Changing a minibinder against a coral hexosyltransferase

The target is a hexosyltransferase from a stony coral (Scleractinia), possibly a single domain of the enzyme: MKEYQDKYPEADLIWLEIAGDFSRGIALSTAADKFDQTALLFLCDIDLMFNSEFIDRCRMNTALGKRVYFPIVFSQFDPELTYTNKTKPDSYFTINTDAGSWTSFGYGPACLYHHDLDAVGGFDTTIKGWGWEDVDLFDKYVKHEEIEVFRAADLGVIHVYHRKTCDPNLSVHQQTMCEGSKVAGLASQKSLVKAMLSLTSTGHK

The starting binder has 71 residues: MSYYYREIDEDEQESYTKTLSNGEELTIYTYEDDDYLRGKVKKGNKTLVEINPSGSISEEDLVDFIESELK

Structure prediction before any mutation:
Amino acid sequence: MKEYQDKYPEADLIWLEIAGDFSRGIALSTAADKFDQTALLFLCDIDLMFNSEFIDRCRMNTALGKRVYFPIVFSQFDPELTYTNKTKPDSYFTINTDAGSWTSFGYGPACLYHHDLDAVGGFDTTIKGWGWEDVDLFDKYVKHEEIEVFRAADLGVIHVYHRKTCDPNLSVHQQTMCEGSKVAGLASQKSLVKAMLSLTSTGHK
Amino acid sequence: MSYYYREIDEDEQESYTKTLSNGEELTIYTYEDDDYLRGKVKKGNKTLVEINPSGSISEEDLVDFIESELK
């Protein structure tokens, strides 16, 4: 976290850390309100790493009032399992079928103007805890009369592996979503994984 | 390779119609961008979602991916 701030201290990139309490939607909404309507926001969780090329894509793939960008993010597998008896890579941006998988149904990471967040009514603040608020936001953009959704597998943003446990105090619905995220990540990415495997094995269609 | 948005001439692209379980009709365009298949889904004149997977895949697999985004 501090490394990012030290690396990009004065570029038009402001890092705002949010203590995630009981509602990701409320936390992100509160943070977004600190910036004017023309600010381009990157909404993400603390466990993402991204590079300057991704930031450039946030700028190039969005358009105020017209388009929001939901990157498809590479999620790393456990590095202790991946690199047992192997040389560990020097970079977090090592992307191959051994290192992780693409998260096709993850809508948490998003690049969008503050104006366009307000245009769809923001997050549903009635959703408590973790989960569903990102799916709801994505669906609002899909249903919006004028704003378009662009998704691309982005090599400049990755989800860093961490051991995950589901909070037993989540609602039954949120608990199901959390467990599904842990289990269905590979299965729900079936088509995207096939695309990535074709690229990594032959690189040809 | 570029994962940047760009406009395309839809009249020059292959397309087909998909009818969802709720009766909605969608037009799905498939096209190549730097050796990758891309997909665009429209309802009427509005683009709902455009997807640019980072690899060469079959058109069938791209369509399956687009449909999963809209279920």

The site centres on the target strand running from E148 to A152, which pairs with the binder's fourth strand through backbone hydrogen bonds. On one side, the binder's N-terminal tyrosines lie against target R57, M60 and N61. On the other, its helix meets target I72, S104 and Y107. All structures and binding effects described here are computed predictions, not experimental results. Each mutant is built on the best design so far, called the baseline, and compared with it.

The first mutant is G55F, at a binder loop glycine with no steady target contact. It ranks far lower, and no reliable bound arrangement emerges. Glycine fits tight spaces and allows backbone angles that other residues resist, so the loop may need that freedom or lack room for a ring.

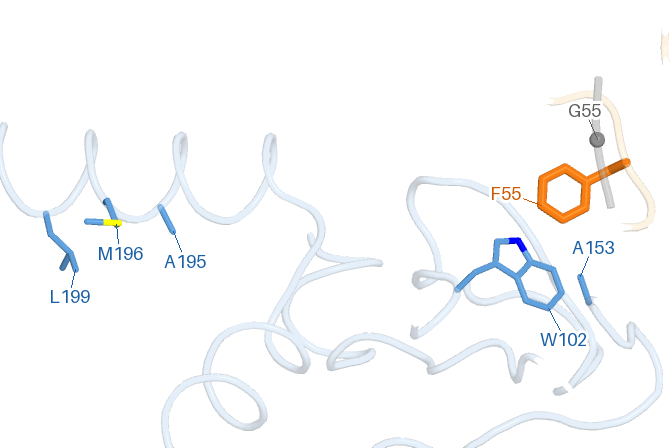
G55F is shown with the old residue in gray, the new side chain in orange and target residues, including W102, A153 and M196, in blue. The close-ups each come from a single predicted structure, whose polar contacts are dashed; the text counts only contacts that most of the models share.

V49I adds a methyl group to a valine in the binder's fourth strand that rests on target V149. Predicted affinity is lower. The isoleucine keeps that contact and also reaches target F138 and R151, so the contacts do not explain the loss. Touching more of the target is not necessarily an improvement.

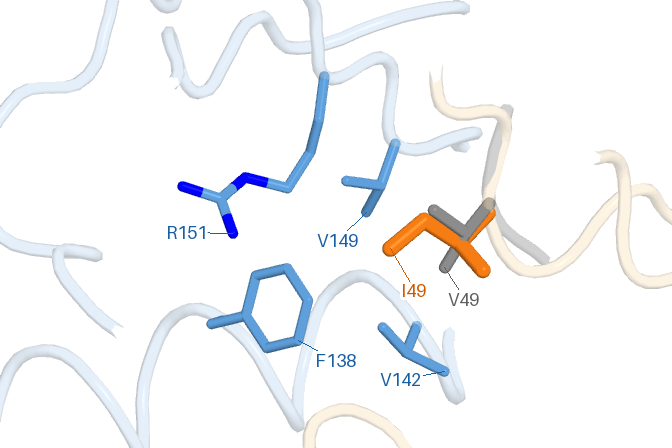
V49I is shown with target F138, V142, V149 and R151.

In the same strand, T47K replaces a threonine that lies against target E148. This mutant underperforms badly in silico, and its placement on the target is uncertain. Lysine might seem a natural partner for glutamate, but threonine's short, branched side chain favors strand structure, which may matter more here.

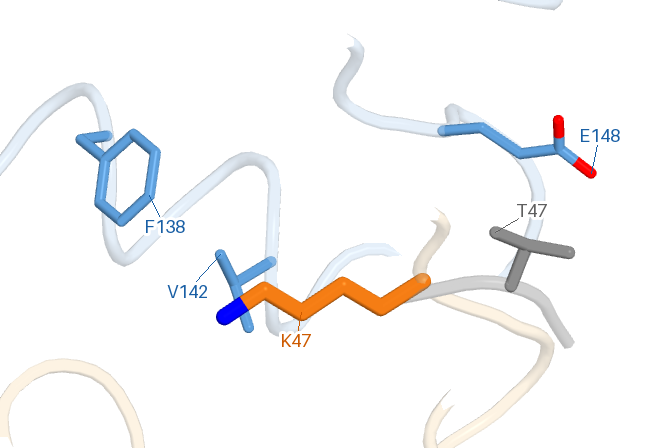
T47K is laid onto the baseline's pose, with target F138, V142 and E148.

The next mutant combines Y5F, E32V and E50L. Binder Y5 touches target R67 and F150 and makes a backbone hydrogen bond to N61, while binder E32 has no steady contact. Binder E50 rests on target F150 and pairs its backbone with V149 and R151. The combination ranks far lower, with no dependable model of the complex. Each change removes a polar group, possibly leaving the surface too greasy, but none can be singled out.

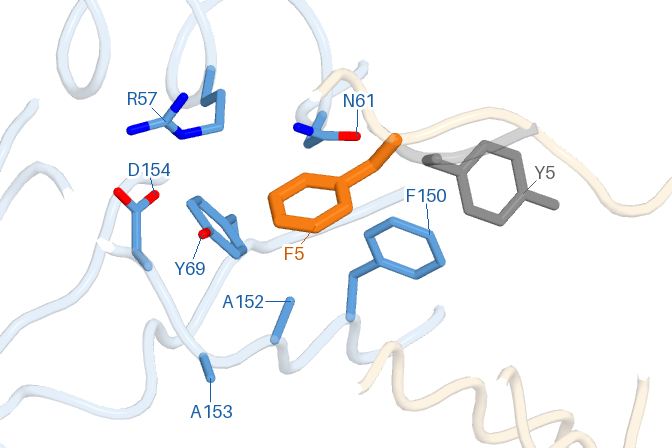
Y5F is shown with target residues including N61, Y69 and F150.

V49I now returns with E50R and E69Q. Binder V49 touches target V149, and binder E50 lies on F150 within the strand pairing. In the binder's helix, E69 hydrogen bonds to target Y107 and forms a salt bridge with R151. The three together outperform the baseline in silico and are carried forward. Binder R50 keeps the backbone pairing and forms a salt bridge with target E148, which also gains a hydrogen bond from binder Y5. Binder Q69 trades the old salt bridge for hydrogen bonds to target R151 and the S104 backbone, while keeping the one to Y107. Binder I49 again reaches target F138 and R151. Since V49I alone was unfavorable, the gain plausibly comes from the new polar interactions, though neither of the other changes is tested alone.

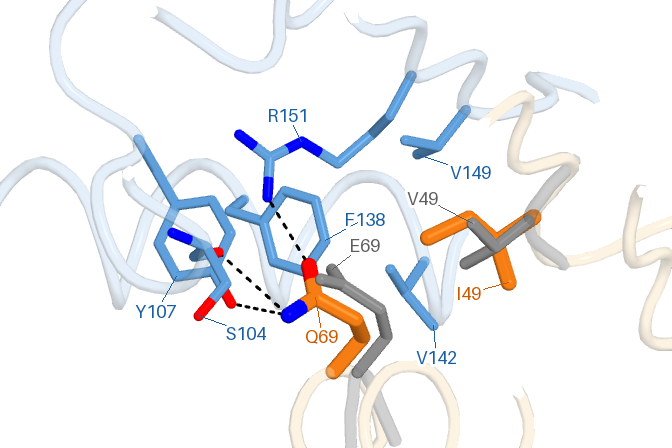
E69Q and V49I are shown with target S104, Y107, F138, V149 and R151.

L48E puts an acid at a binder position whose backbone now pairs with target V149. Predicted affinity is much lower, and the binder has no well-defined position. The carboxylate would sit near hydrophobic V142 and acidic E148 of the target, so charge repulsion is a reasonable suspect.

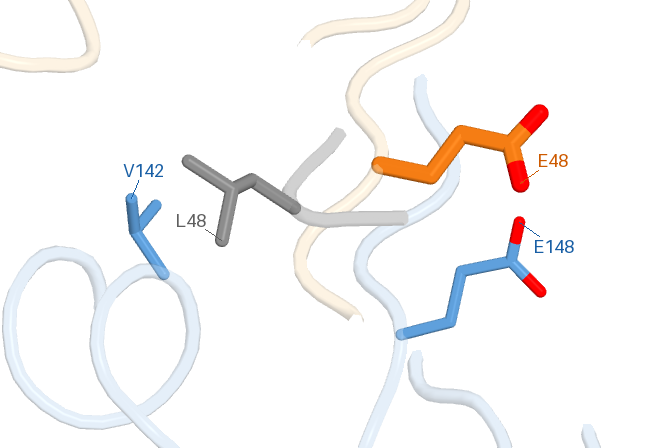
L48E is shown with target V142 and E148.

K71R changes the binder's last residue, a lysine with no steady target contact. The mutant ranks higher and becomes the baseline. The arginine forms a salt bridge with target D139, and binder R50 also settles against target F150. The charge is the same as before, so arginine's longer reach and broad hydrogen-bonding tip probably make the difference.

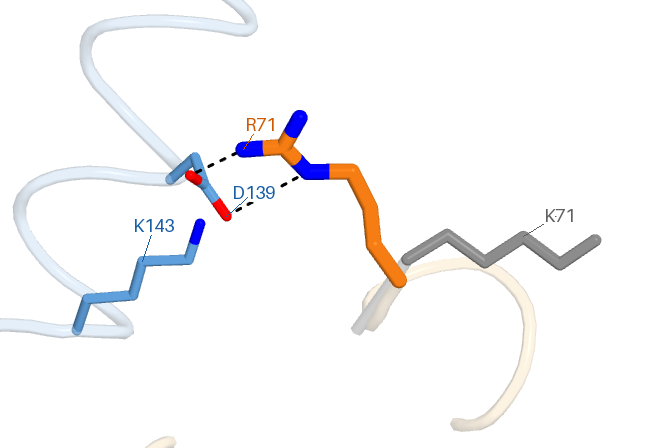
K71R is shown with target D139 and K143.

P53F replaces a binder loop proline that only grazes target A153. It underperforms in silico. The new ring contacts target I72, W102 and A153, but binder S54 loses target W102, and binder I49 shifts from target F138 and R151 to V142. The ring may displace its neighbors, or the loop may depend on proline's rigidity.

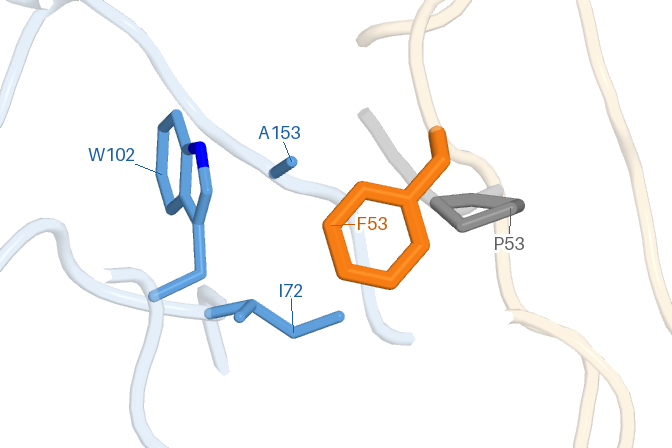
P53F is shown with target I72, W102 and A153.

K46T, I49L and S68M are made together. Binder K46 lies along target E145 and E146 and hydrogen bonds to the I147 backbone. Binder I49 touches target F138, V149 and R151, and binder S68 touches target F105. The resulting design ranks lower. The threonine retains only E145, the leucine retains only V149, and the methionine finds nothing beyond F105. Binder R50 also loses target F150. Removing a positive charge from beside an acidic loop is one likely cost, but the changes cannot be separated.

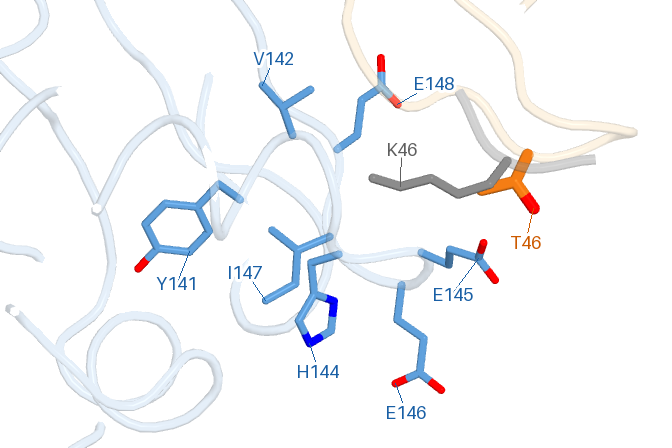
K46T is shown with the target segment from Y141 to E148.

R50F replaces the binder arginine that bridges to target E148, lies on F150 and pairs its backbone with V149 and R151. Predicted affinity falls steeply, and no trustworthy complex is obtained. A ring could in principle stack on F150, but it cannot form the salt bridge. The earlier mutant containing E50L also fared poorly, suggesting that this position prefers a long side chain with a polar tip.

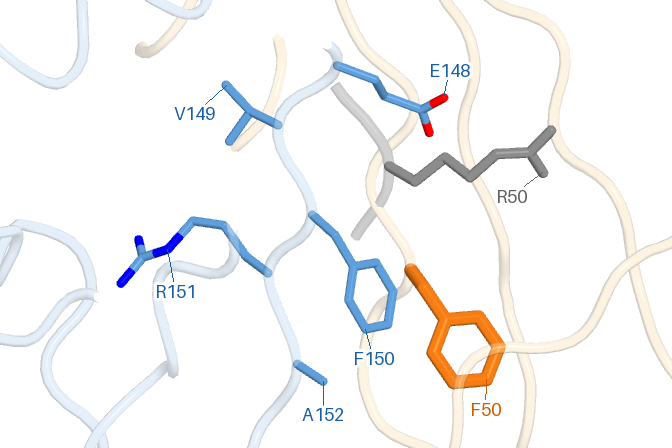
R50F is laid onto the baseline's pose, with the target strand from E148 to A152.

L48F enlarges the binder leucine, which at this stage touches target V142 as well as pairing with V149. It ranks far below the baseline, without a convincing bound position. Hydrophobicity alone is evidently not enough, and a wide, rigid ring may fit poorly beside the target helix.

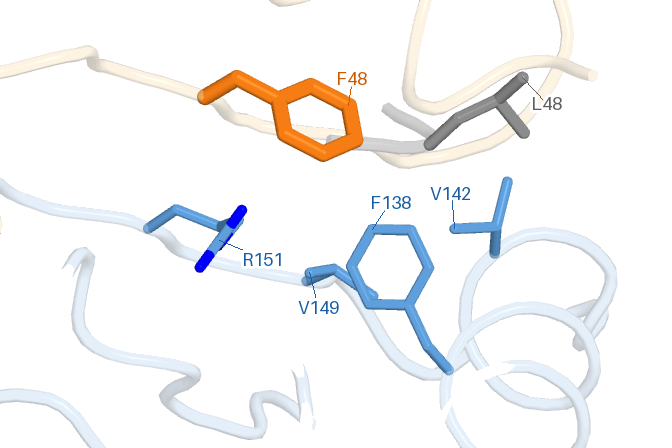
L48F is laid onto the baseline's pose, with target F138, V142, V149 and R151.

Near the binder's N-terminus, Y4E replaces a tyrosine that lies against target R57 and M60. Predicted affinity is higher, and the change is kept. The glutamate touches only M60, while binder I49 moves from target F138 and R151 to V142. The contacts offer no clear explanation. A negative charge near target R57 may help, although no salt bridge appears.

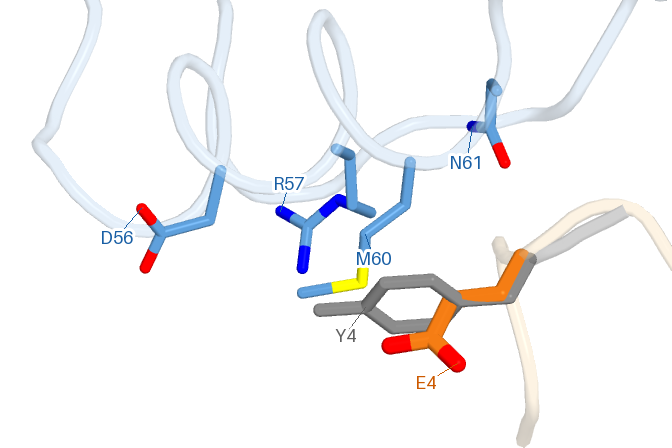
Y4E is shown with target D56, R57, M60 and N61.

Another mutant combines Y3T, E24Y and L48R. Binder Y3 contacts target R57, A153 and L155 and makes a backbone hydrogen bond to N61. Binder E24 has no steady contact, and binder L48 touches target V142 and pairs with V149. The ranking is about the same, so the baseline stays. The threonine gives up A153 and L155 but hydrogen bonds to R57, and the new tyrosine brushes target V142 and K143. The arginine keeps the strand pairing and hydrogen bonds to the backbone of V142 and K143. Elsewhere, binder E7 gains a salt bridge with target R67 and binder I51 touches target R151, while binder K46 loses target E145 and I147. Gains and losses may cancel. In this company, at least, position 48 accepts a flexible, positive side chain.

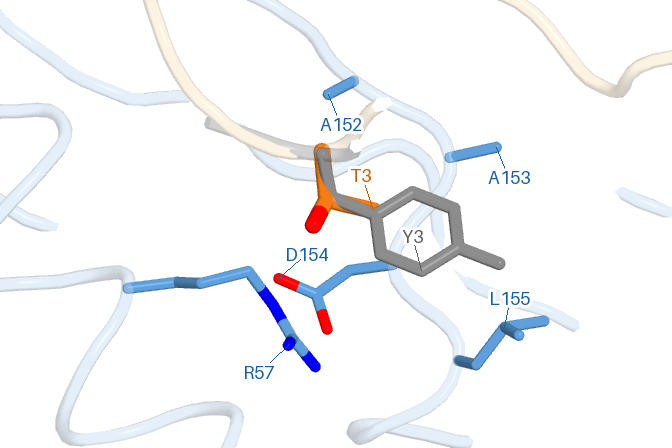
Y3T is shown with target R57, A153 and L155.

F65Y adds a hydroxyl to a phenylalanine in the binder's helix that rests on target I72 and S104. This design underperforms the baseline in silico. The tyrosine keeps both contacts and hydrogen bonds to target R151 and the S104 backbone. Binder S68 gains contact with target F105, while binder L48 loses V142. The new bonds may not repay the cost of stripping water from the hydroxyl, particularly as binder Q69 already serves both partners.

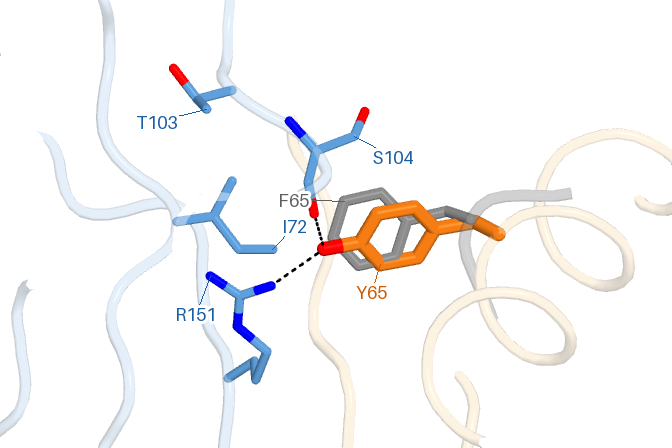
F65Y is shown with target I72, T103, S104 and R151.

Q69F replaces the binder glutamine that hydrogen bonds to target Y107, R151 and the S104 backbone and lies against Y107 and F138. It ranks much lower, and the bound arrangement becomes uncertain. Despite the aromatic neighbors, this spot seems to need hydrogen bonding, which glutamate and glutamine both offer and phenylalanine cannot.

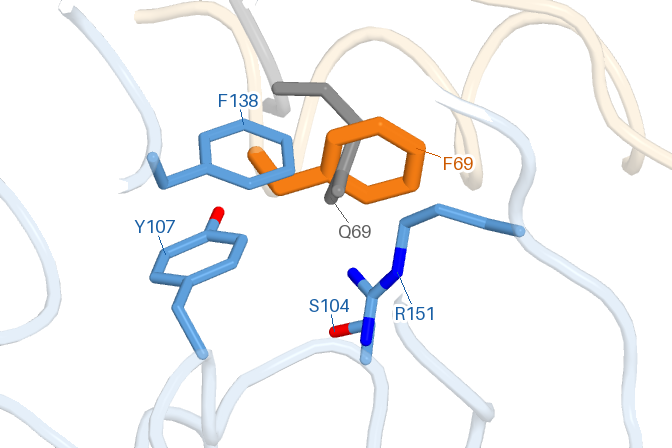
Q69F is shown with target S104, Y107, F138 and R151.

The best design carries Y4E, V49I, E50R, E69Q and K71R. It ranks far higher than the starting binder, and its interface is predicted with confidence. Its sequence is: MSYEYREIDEDEQESYTKTLSNGEELTIYTYEDDDYLRGKVKKGNKTLIRINPSGSISEEDLVDFIESQLR

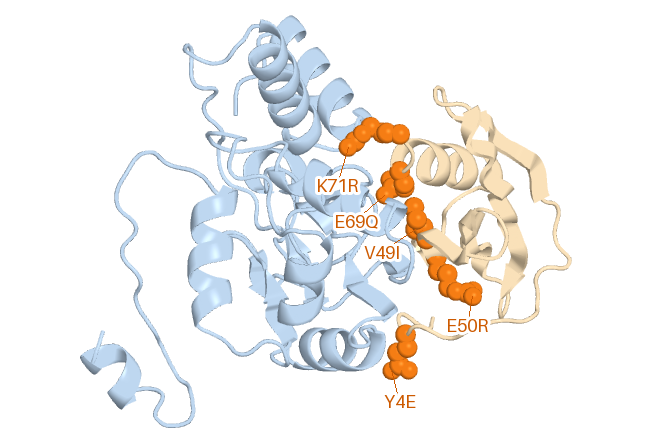
The final complex is shown with the target in pale blue, the binder in pale orange and the side chains that differ from the start as orange spheres.

For this target, the predictions favor a binder strand whose backbone at positions 48, 50 and 52 pairs with target V149, R151 and A153. Along that strand they favor lysine at 46 beside the target's acidic loop, threonine at 47, leucine at 48 against target V142, and a branched hydrophobic residue at 49 against target V149. Arginine may be tolerated at 48, and isoleucine at 49 is supported only in combination. Arginines at binder positions 50 and 71 suit target E148 and D139. In the binder's helix, phenylalanine at 65 covers target I72, and glutamine at 69 hydrogen bonds to target S104, Y107 and R151. At the N-terminus, binder Y3 and Y5 hold target N61 through their backbones, with glutamate preferred to tyrosine between them.

The predictions disfavor phenylalanine at binder positions 48, 50, 53, 55 and 69, an acid at 48, lysine at 47 and an added hydroxyl at 65. Overall, they reward well-placed charges and hydrogen bonds around the paired strand more than added hydrophobic bulk.